The starting design was a 124-residue nanobody directed at Crh, an HPr-like protein from Priestia.

Target sequence: MLIKRIMVQLPGGLQARHTALFVHKAFSFKSNILLAKDGKSANAKYIMKVMELAVKEGDEITLLTGGIDEHAAVRTLEEFLLTKHR

Starting nanobody: QWQLVESGGGLVQAGGSLRLSCTASGRITGFYVMGWYRQTAGNEREWVAYIVNSGVLFYADSVKGRFTISRDNAKNTVYLQMNSLKPEDTAVYYCAAARLPLGYLVDFKKYGSWGQGTPVTVSS

Modelled complex:
């Protein structure tokens, strides 16, 4: 089980297209993946719940991964959230 | 350093309930997580439930809907309400706590402070 607090740097945060990409990446892992913001959490593999978190650039989120590929999961999803598109 | 004291373990029949308590003492500052692991003989500790000090809750699939984690902030105490207990819930239950610094990857098993454990036996 891995836990990391992340400051979101992705421009526009997890809106429409970015949420779809994030959830697609989360689906590639066997681990359980939870994303949390402001006392709410969502299964990162469920697009509707992730959208309801309304994750924005500059938000602090908590990412939790648990499973056989938990290290790869946390690395890949954090890299997505820290990516700046120009 | 956190010192963690568990209580509330015991023997119960299947279908019964227990409430575990874990009280933390010592310097408690910053962002942190508290929760429960359990261990059966010959196996690694498995996570059960966590609460972060923001109020966010996490449950293992095996206990979801049966166990409830809660916190009393005034007492620095975390509770695990265990309902509809099954013989497979038999284990030593460990309270654990860890700091969550921003931007640090925390492996709770490696960085956590642990209690001594409280045994729970569920008979059929």
């Amino acid at each position: 089980m891995l836990i990391k607090r992340i400051m979101v740097q992705l421009p526009g945060g997890l809106q429409a297209r970015h949420t779809a990409l994030f959830v697609h990446k989360a689906f590639s892992f066997k681990s359980n993946i939870l994303l949390a913001k402001d006392g709410k959490s969502a299964n990162a593999k469920y697009i509707m719940k992730v959208m309801e978190l309304a994750v924005k650039e500059g938000d602090e989120i908590t990412l939790l991964t648990g499973g056989i590929d938990e290290h790869a999961a946390v690395r890949t999803l954090e890299e997505f959230l820290l990516t700046k598109h120009r | 350093q956190w010192q963690l004291v568990e209580s509330g373990g015991g023997l119960v029949q299947a279908g019964g309930s227990l409430r575990l308590s874990c009280t933390a003492s010592g310097r408690i500052t910053g962002f942190y997580v508290m929760g429960w692991y359990r261990q059966t003989a010959g196996n690694e500790r498995e996570w059960v439930a966590y609460i972060v000090n923001s109020g966010v809750l996490f449950y293992a699939d095996s206990v979801k809907g049966r166990f409830t984690i809660s916190r009393d902030n005034a007492k620095n105490t975390v509770y695990l309400q265990m309902n509809s207990l099954k013989p497979e819930d038999t284990a030593v239950y460990y309270c654990a706590a860890a700091r969550l610094p921003l931007g640090y990857l925390v492996d709770f098993k490696k960085y956590g402070s642990w209690g001594q454990g409280t045994p729970v036996t569920v008979s059929s």

All structures and binding outcomes described here were computed rather than measured. Residues are numbered sequentially along each chain, not by an antibody scheme.

The nanobody's CDR3 lay along the target's first strand, with G103 and V106 hydrogen bonding backbone to backbone with target R5 and I3. Around them, binder L100, L102, L105 and D107 rested on that strand and its neighbours. From CDR1, F31 met target R5 and V33 met target I3. Binder W47 and Y50 covered target M1, while V56 and F58 of CDR2 reached across the sheet, the first to target A36 and G39, the second to L34 and L64. This design was the first baseline.

## Y104V + F108I

The CDR3 mutant Y104V + F108I was predicted to bind more tightly than the start. Binder position 104 only grazed target I3 and K4 with either side chain. At 108, phenylalanine had brushed target M1, whereas isoleucine settled against target I3. That hydrophobic contact may have helped, but the pair did not separate the two effects. Both mutations entered the baseline.

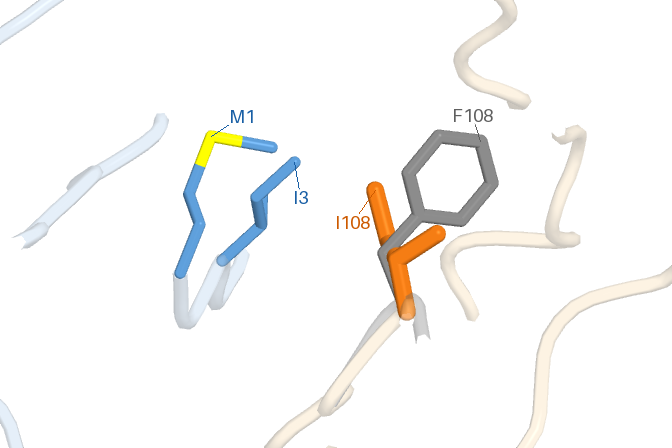
F108I beside target M1 and I3, with the old side chain gray, the new one orange and target residues blue. The close-ups each come from a single predicted structure, whose polar contacts are dashed; a bond that most other predictions lack is treated as absent in the text.

## L100W + L105Q

Predicted binding became far weaker with L100W + L105Q. Tryptophan still lay on target I3 and R5 but lost the backbone hydrogen bond that L100 had made to R5. Glutamine kept target L2 and K4 but no longer reached V74, a nonpolar helix residue better suited to leucine. Either loss could have mattered, and the baseline stayed.

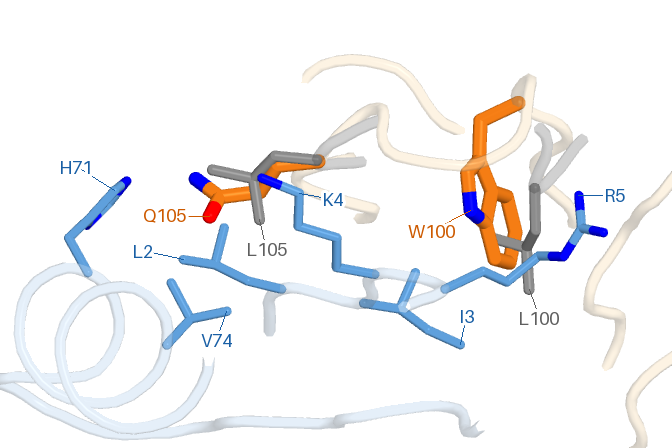
L105Q and L100W with target L2, I3, K4, R5, H71 and V74.

## L100W + L105W

With tryptophan at both CDR3 sites, L100W + L105W was predicted to bind much more weakly and was dropped. The leucines had covered target L2 through R5 and V74. The mutant could not be placed reliably on the target, so crowding by the large rings is only a guess.

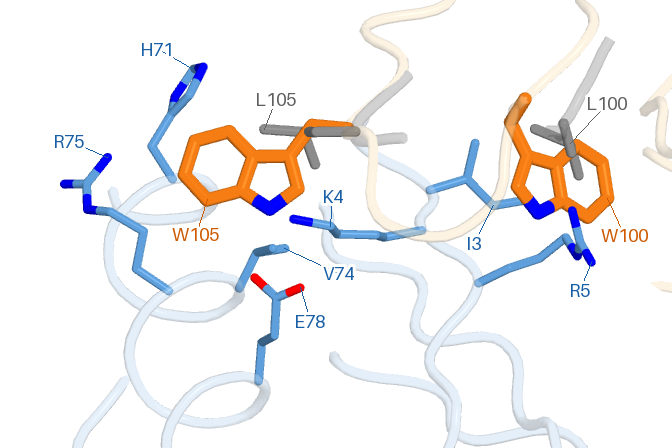
L105W and L100W with target I3, K4, R5, H71, V74, R75 and E78.

## F58M + P101Q

F58M + P101Q left predicted binding about the same. Methionine in CDR2 retained the ring's contacts with target L34 and L64 and added M1, while binder Y50 picked up target I3. In CDR3, position 101 skimmed target R5 before and after. One hydrophobic side chain seemed able to stand in for another in this setting, but neither mutation was kept.

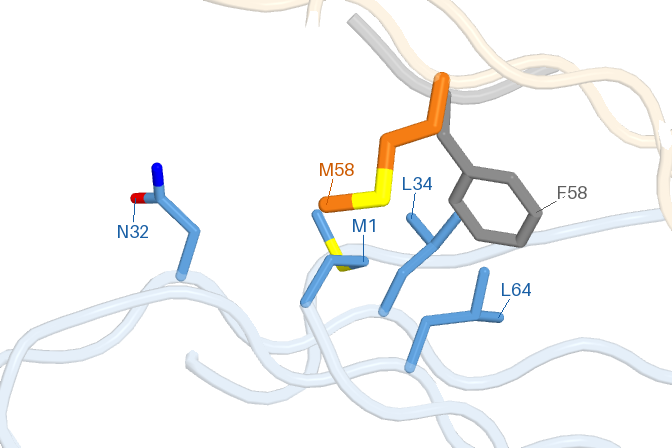
F58M among target M1, N32, L34 and L64.

## S54H

The CDR2 mutation S54H gave a nanobody predicted to bind more tightly. Serine had made no lasting contact, whereas the longer histidine just reached G39 in a target loop. Binder F58 also gained target M1. So light a touch hardly explains the gain, which may partly reflect how CDR2 settled. S54H joined the baseline.

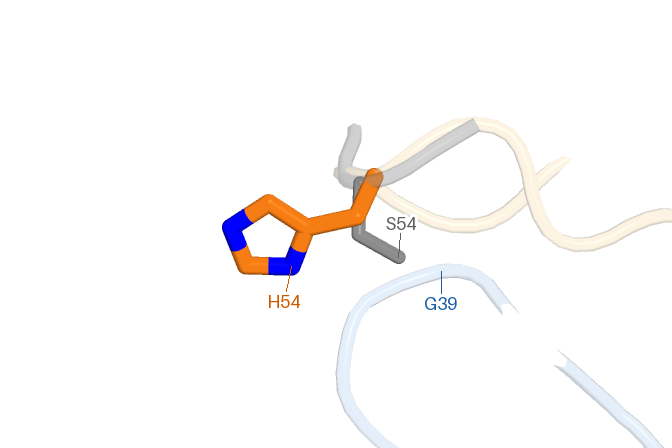
S54H near target G39.

## L102W

L102W, in CDR3, was predicted to bind more weakly. Tryptophan kept leucine's contacts with target R5, M7 and E60 and added I6, but the interface shifted elsewhere. Binder H54 gained a backbone hydrogen bond with target G39, and binder L57 met target L64. Against that, binder V56 left target A36 and G39, binder F58 left target M1, and binder D107 came near the similarly negative target E70. The larger ring may have cost more at a distance than it gained locally, and leucine stayed.

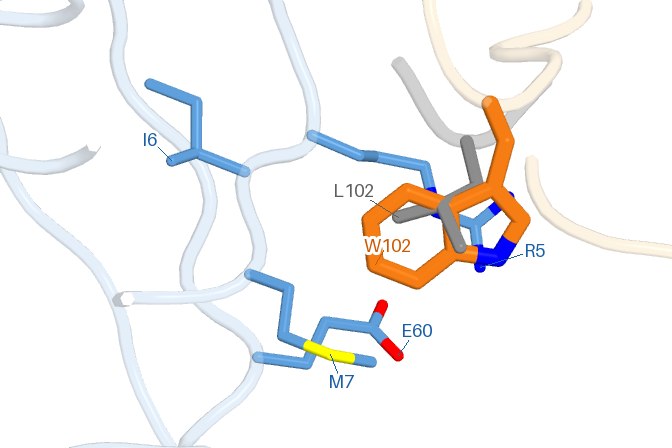
L102W against target R5, I6, M7 and E60.

## G103D

Introducing G103D weakened predicted binding. The backbone hydrogen bond between this CDR3 position and target R5 survived, but the new carboxylate sat near target E78, and binder F58 lost target M1. Repulsion between the acids is a plausible cause, as is the loss of glycine's backbone freedom. Glycine was retained.

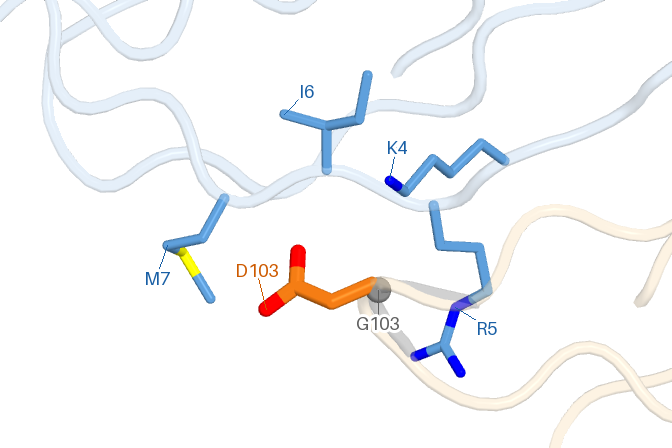
G103D alongside target K4, R5, I6 and M7.

## L57K + I108Y

The mutant L57K + I108Y was predicted to bind far more weakly and was set aside. In CDR2, position 57 merely traded a glancing contact with target L34 for one with S41. In CDR3, isoleucine had rested on target M1 in this baseline, and tyrosine scarcely reached it. Binder Y50 gained target L64, but V56 and F58 lost target A36 and M1, respectively. Looser packing around M1 may have contributed, though neither mutation could be blamed alone.

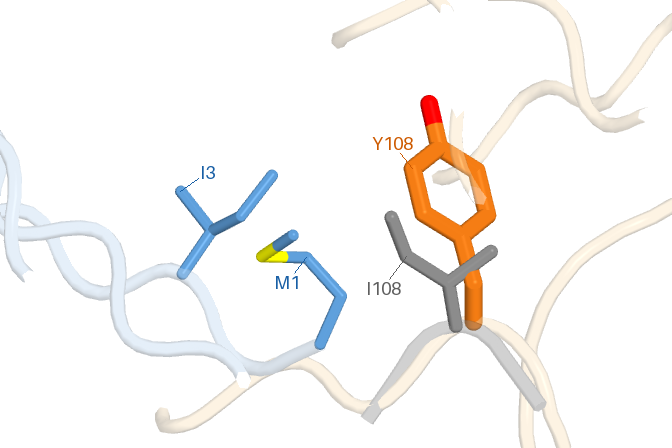
I108Y beside target M1 and I3.

## I108W

With I108W, the nanobody was predicted to bind more weakly. Tryptophan contacted target I3 as well as M1, yet binder F58 lost its own contact with M1. A bulky ring here may have disturbed the other side chains gathered around that methionine. The baseline kept isoleucine.

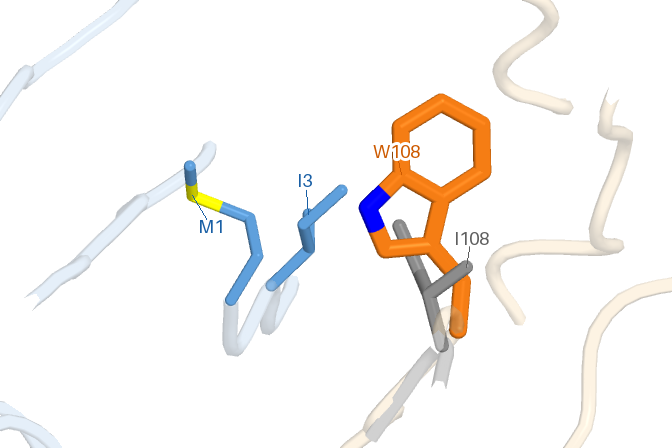
I108W with target M1 and I3.

## F58M + L102F

Combining F58M + L102F made no appreciable difference to predicted binding. Methionine touched the same target residues as F58 had: M1, N32, L34 and L64. Phenylalanine at 102 added target I6 to R5, M7 and E60. The wider contact brought no net benefit in this pair, and the baseline was unchanged.

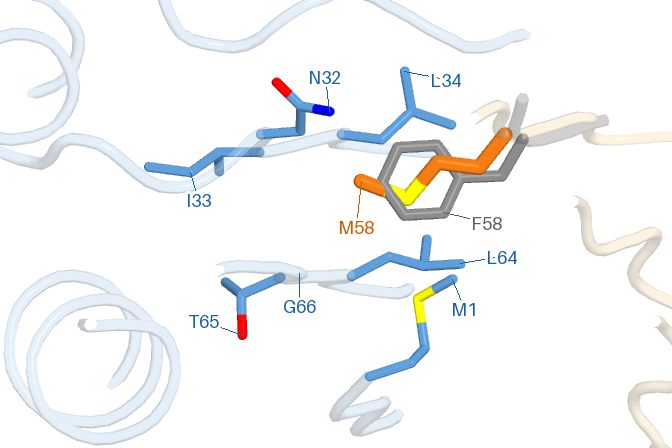
F58M with target M1, N32, L34, L64 and their neighbours.

## L100V

Shortening a CDR3 side chain through L100V produced a mutant predicted to bind more tightly. Leucine in this baseline had leaned on target I3 and made a backbone hydrogen bond to R5. Valine kept both and nestled against R5 too. Elsewhere, binder F31 gained target T62, H54 closed onto target G39, and V56 reached target S41. The compact side chain may have let the whole nanobody sit closer. L100V was carried forward.

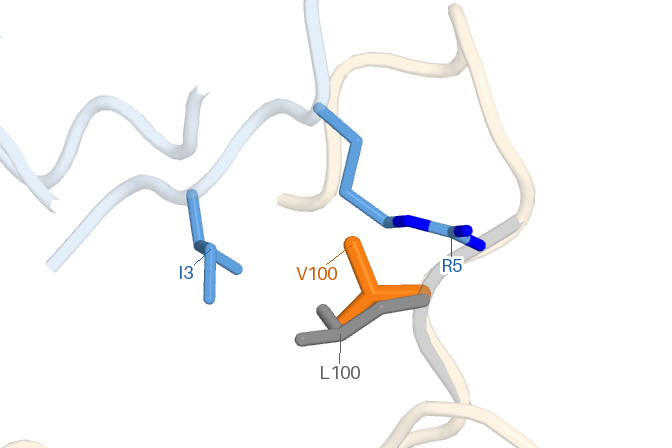
L100V against target I3 and R5.

## F58E + V100Y

Much weaker binding was predicted for F58E + V100Y, and both mutations were discarded. Binder F58 had by now spanned target M1, N32, L34, L64, T65 and G66, whereas glutamate only grazed L34, as might be expected of a charge on a largely nonpolar patch. Tyrosine at 100 kept target I3 and R5 and added T62, but lost the hydrogen bond to R5. Binder Y50 gained target L34 and L64, while binder F31, Y37 and W47 gave up contacts.

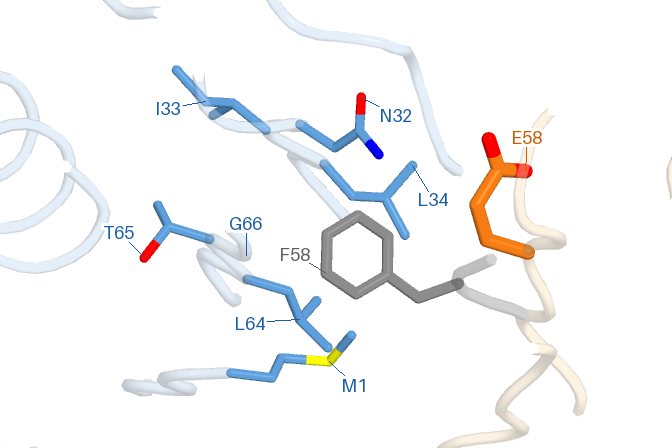
F58E facing target M1, N32, L34, L64 and nearby residues.

## V100D

V100D was predicted to bind far more weakly. Aspartate formed a salt bridge with target R5, but at the price of valine's packing on I3 and R5 and its backbone hydrogen bond. Binder F31, W47 and V56 also lost target R5, G66 and A36, respectively. Charge pairing apparently could not replace a close nonpolar fit, so valine remained.

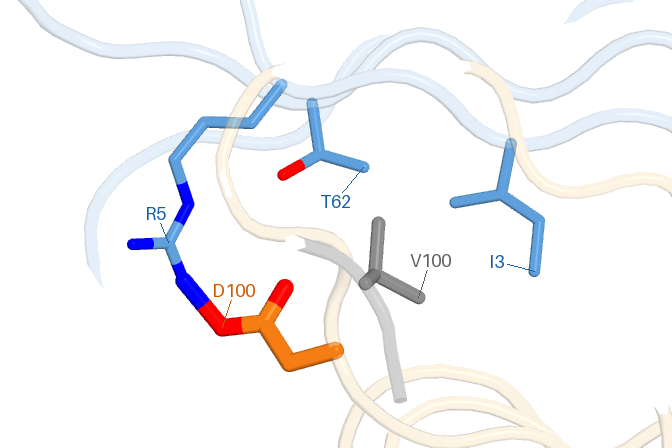
V100D with target I3, R5 and T62.

## H54F

The CDR2 mutant H54F was predicted to bind about as tightly as the baseline. Phenylalanine touched target G39 more lightly than histidine had, binder V56 lost target S41, and binder V52 gained target I3. These changes may have offset one another, suggesting that either ring was acceptable here. Histidine stayed.

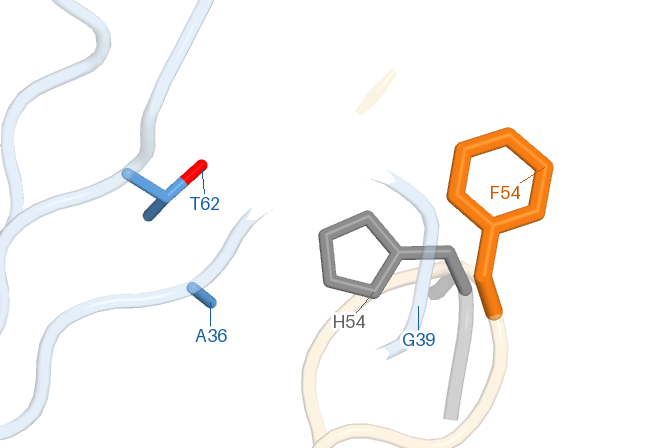
H54F near target A36, G39 and T62.

## V106P

Predicted binding fell sharply with V106P, which was not adopted. Valine had both lain against target I3 and hydrogen bonded to its backbone. Proline, which has no amide hydrogen to donate, lost the bond and nearly all contact with I3. Binder L105 also left target V74, W47 left target N32, and Y37 lost its hydrogen bond to target M1. Disrupted pairing between CDR3 and the target strand was the likely cause.

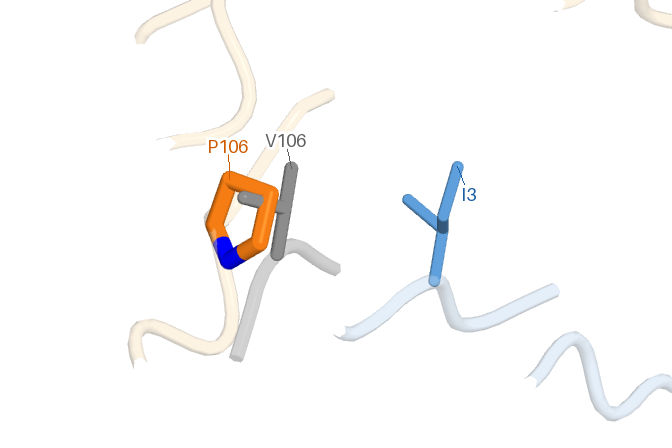
V106P beside target I3.

## V33M

In CDR1, V33M led to weaker predicted binding. Both side chains contacted target I3. Binder V52 and F58 gained target I3 and S41, but binder F31, W47 and H54 lost their packing on target T62, G66 and G39. The longer methionine may have nudged the nanobody out of position, and valine was kept.

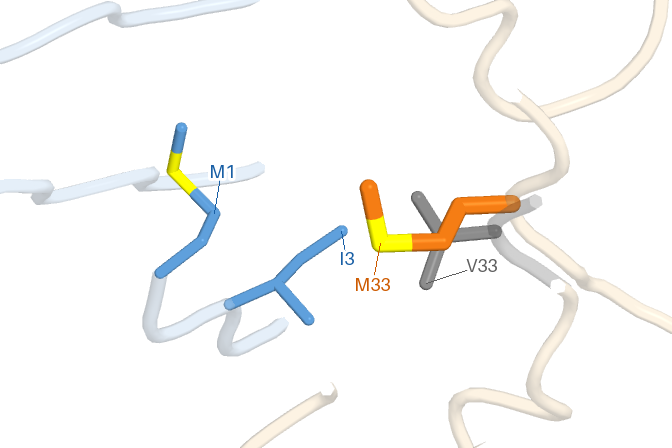
V33M with target M1 and I3.

## I108F

Restoring the starting residue through I108F gave a mutant predicted to bind more weakly. Phenylalanine preserved both the packing and the backbone hydrogen bond with target M1, and only binder H54 lost its hold, on target G39. The local contacts did not explain the result, but it supported a preference for isoleucine over aromatic rings at 108. Isoleucine stayed.

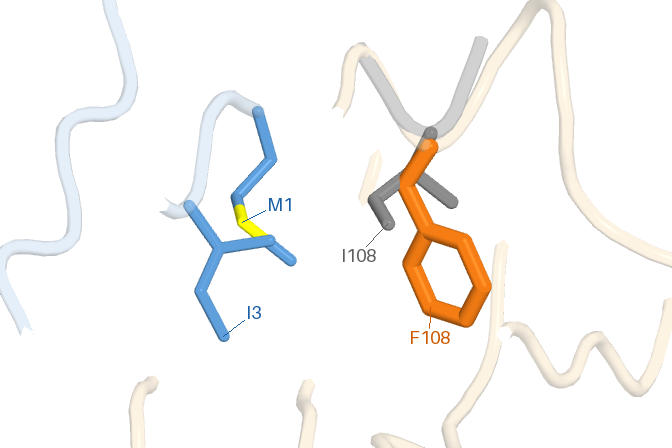
I108F next to target M1 and I3.

## F58R + V106I

F58R + V106I was predicted to bind much more weakly and was not retained. Isoleucine at 106 reproduced valine's packing and backbone bond with target I3. Arginine abandoned most of the patch under F58, only brushing target N32 and L34, and binder F31, Y37 and W47 lost contacts as well. This pointed to the charge at 58, although neither mutation was tested alone.

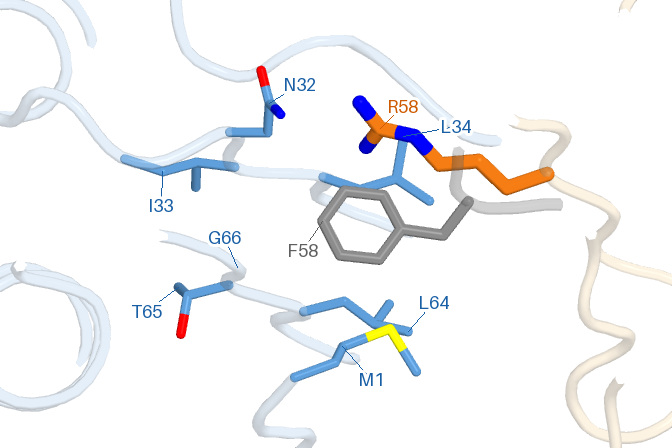
F58R facing target M1, N32, L34, L64 and adjoining residues.

## F58M

On its own, F58M was predicted to bind more weakly. Methionine held target N32, L34 and L64 but not M1, T65 or G66. Binder H54 also loosened from target G39, while V52 gained target I3. The earlier pairs containing F58M had been neutral, perhaps because the ring covered less surface in those baselines, or because the partner mutations compensated. Phenylalanine remained.

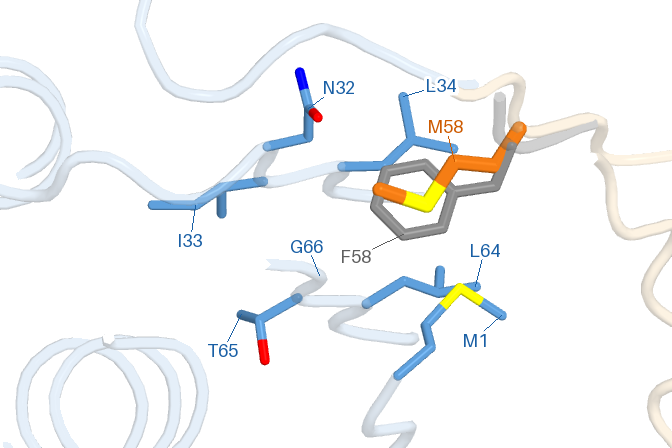
F58M among target M1, N32, I33, L34, L64, T65 and G66.

## The resulting design

The best design carried S54H + L100V + Y104V + F108I. It was predicted to bind far more tightly than the start, with a confidently modelled interface.

Final sequence: QWQLVESGGGLVQAGGSLRLSCTASGRITGFYVMGWYRQTAGNEREWVAYIVNHGVLFYADSVKGRFTISRDNAKNTVYLQMNSLKPEDTAVYYCAAARVPLGVLVDIKKYGSWGQGTPVTVSS

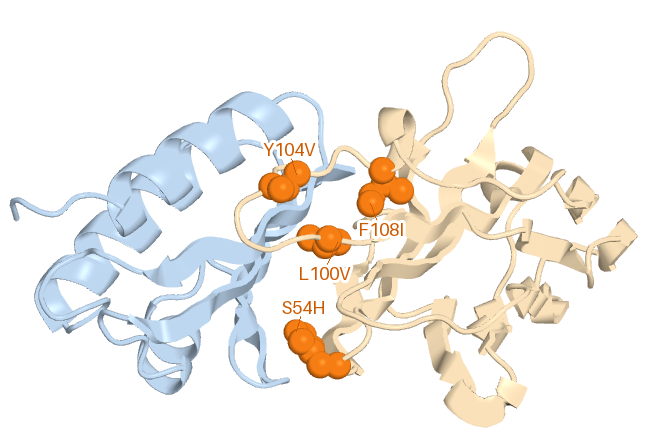
The whole final complex, with the target pale blue, the binder pale orange and side chains that differ from the start as orange spheres.

The predictions favored a binder whose CDR3 paired with the target's first strand, through backbone bonds from G103, V106 and I108 to target R5, I3 and M1. Along this loop they preferred aliphatic side chains: a compact valine at 100 against target I3 and R5, and isoleucine rather than an aromatic at 108. Leucine served at 102, and also at 105, where it reached target V74 and was only ever replaced alongside another mutation.

Across the sheet, the predictions favored phenylalanine at binder 58 over target M1, L34 and L64, a small valine at 33, and histidine or phenylalanine at 54 near target G39. They disfavored aspartate at binder 100 or 103, tryptophan at 102 and proline at 106. On the evidence of paired mutations, they also argued against charges at 58 and large rings at 100. An added contact or salt bridge was generally not worth disturbing the backbone pairing and the close nonpolar fit around it.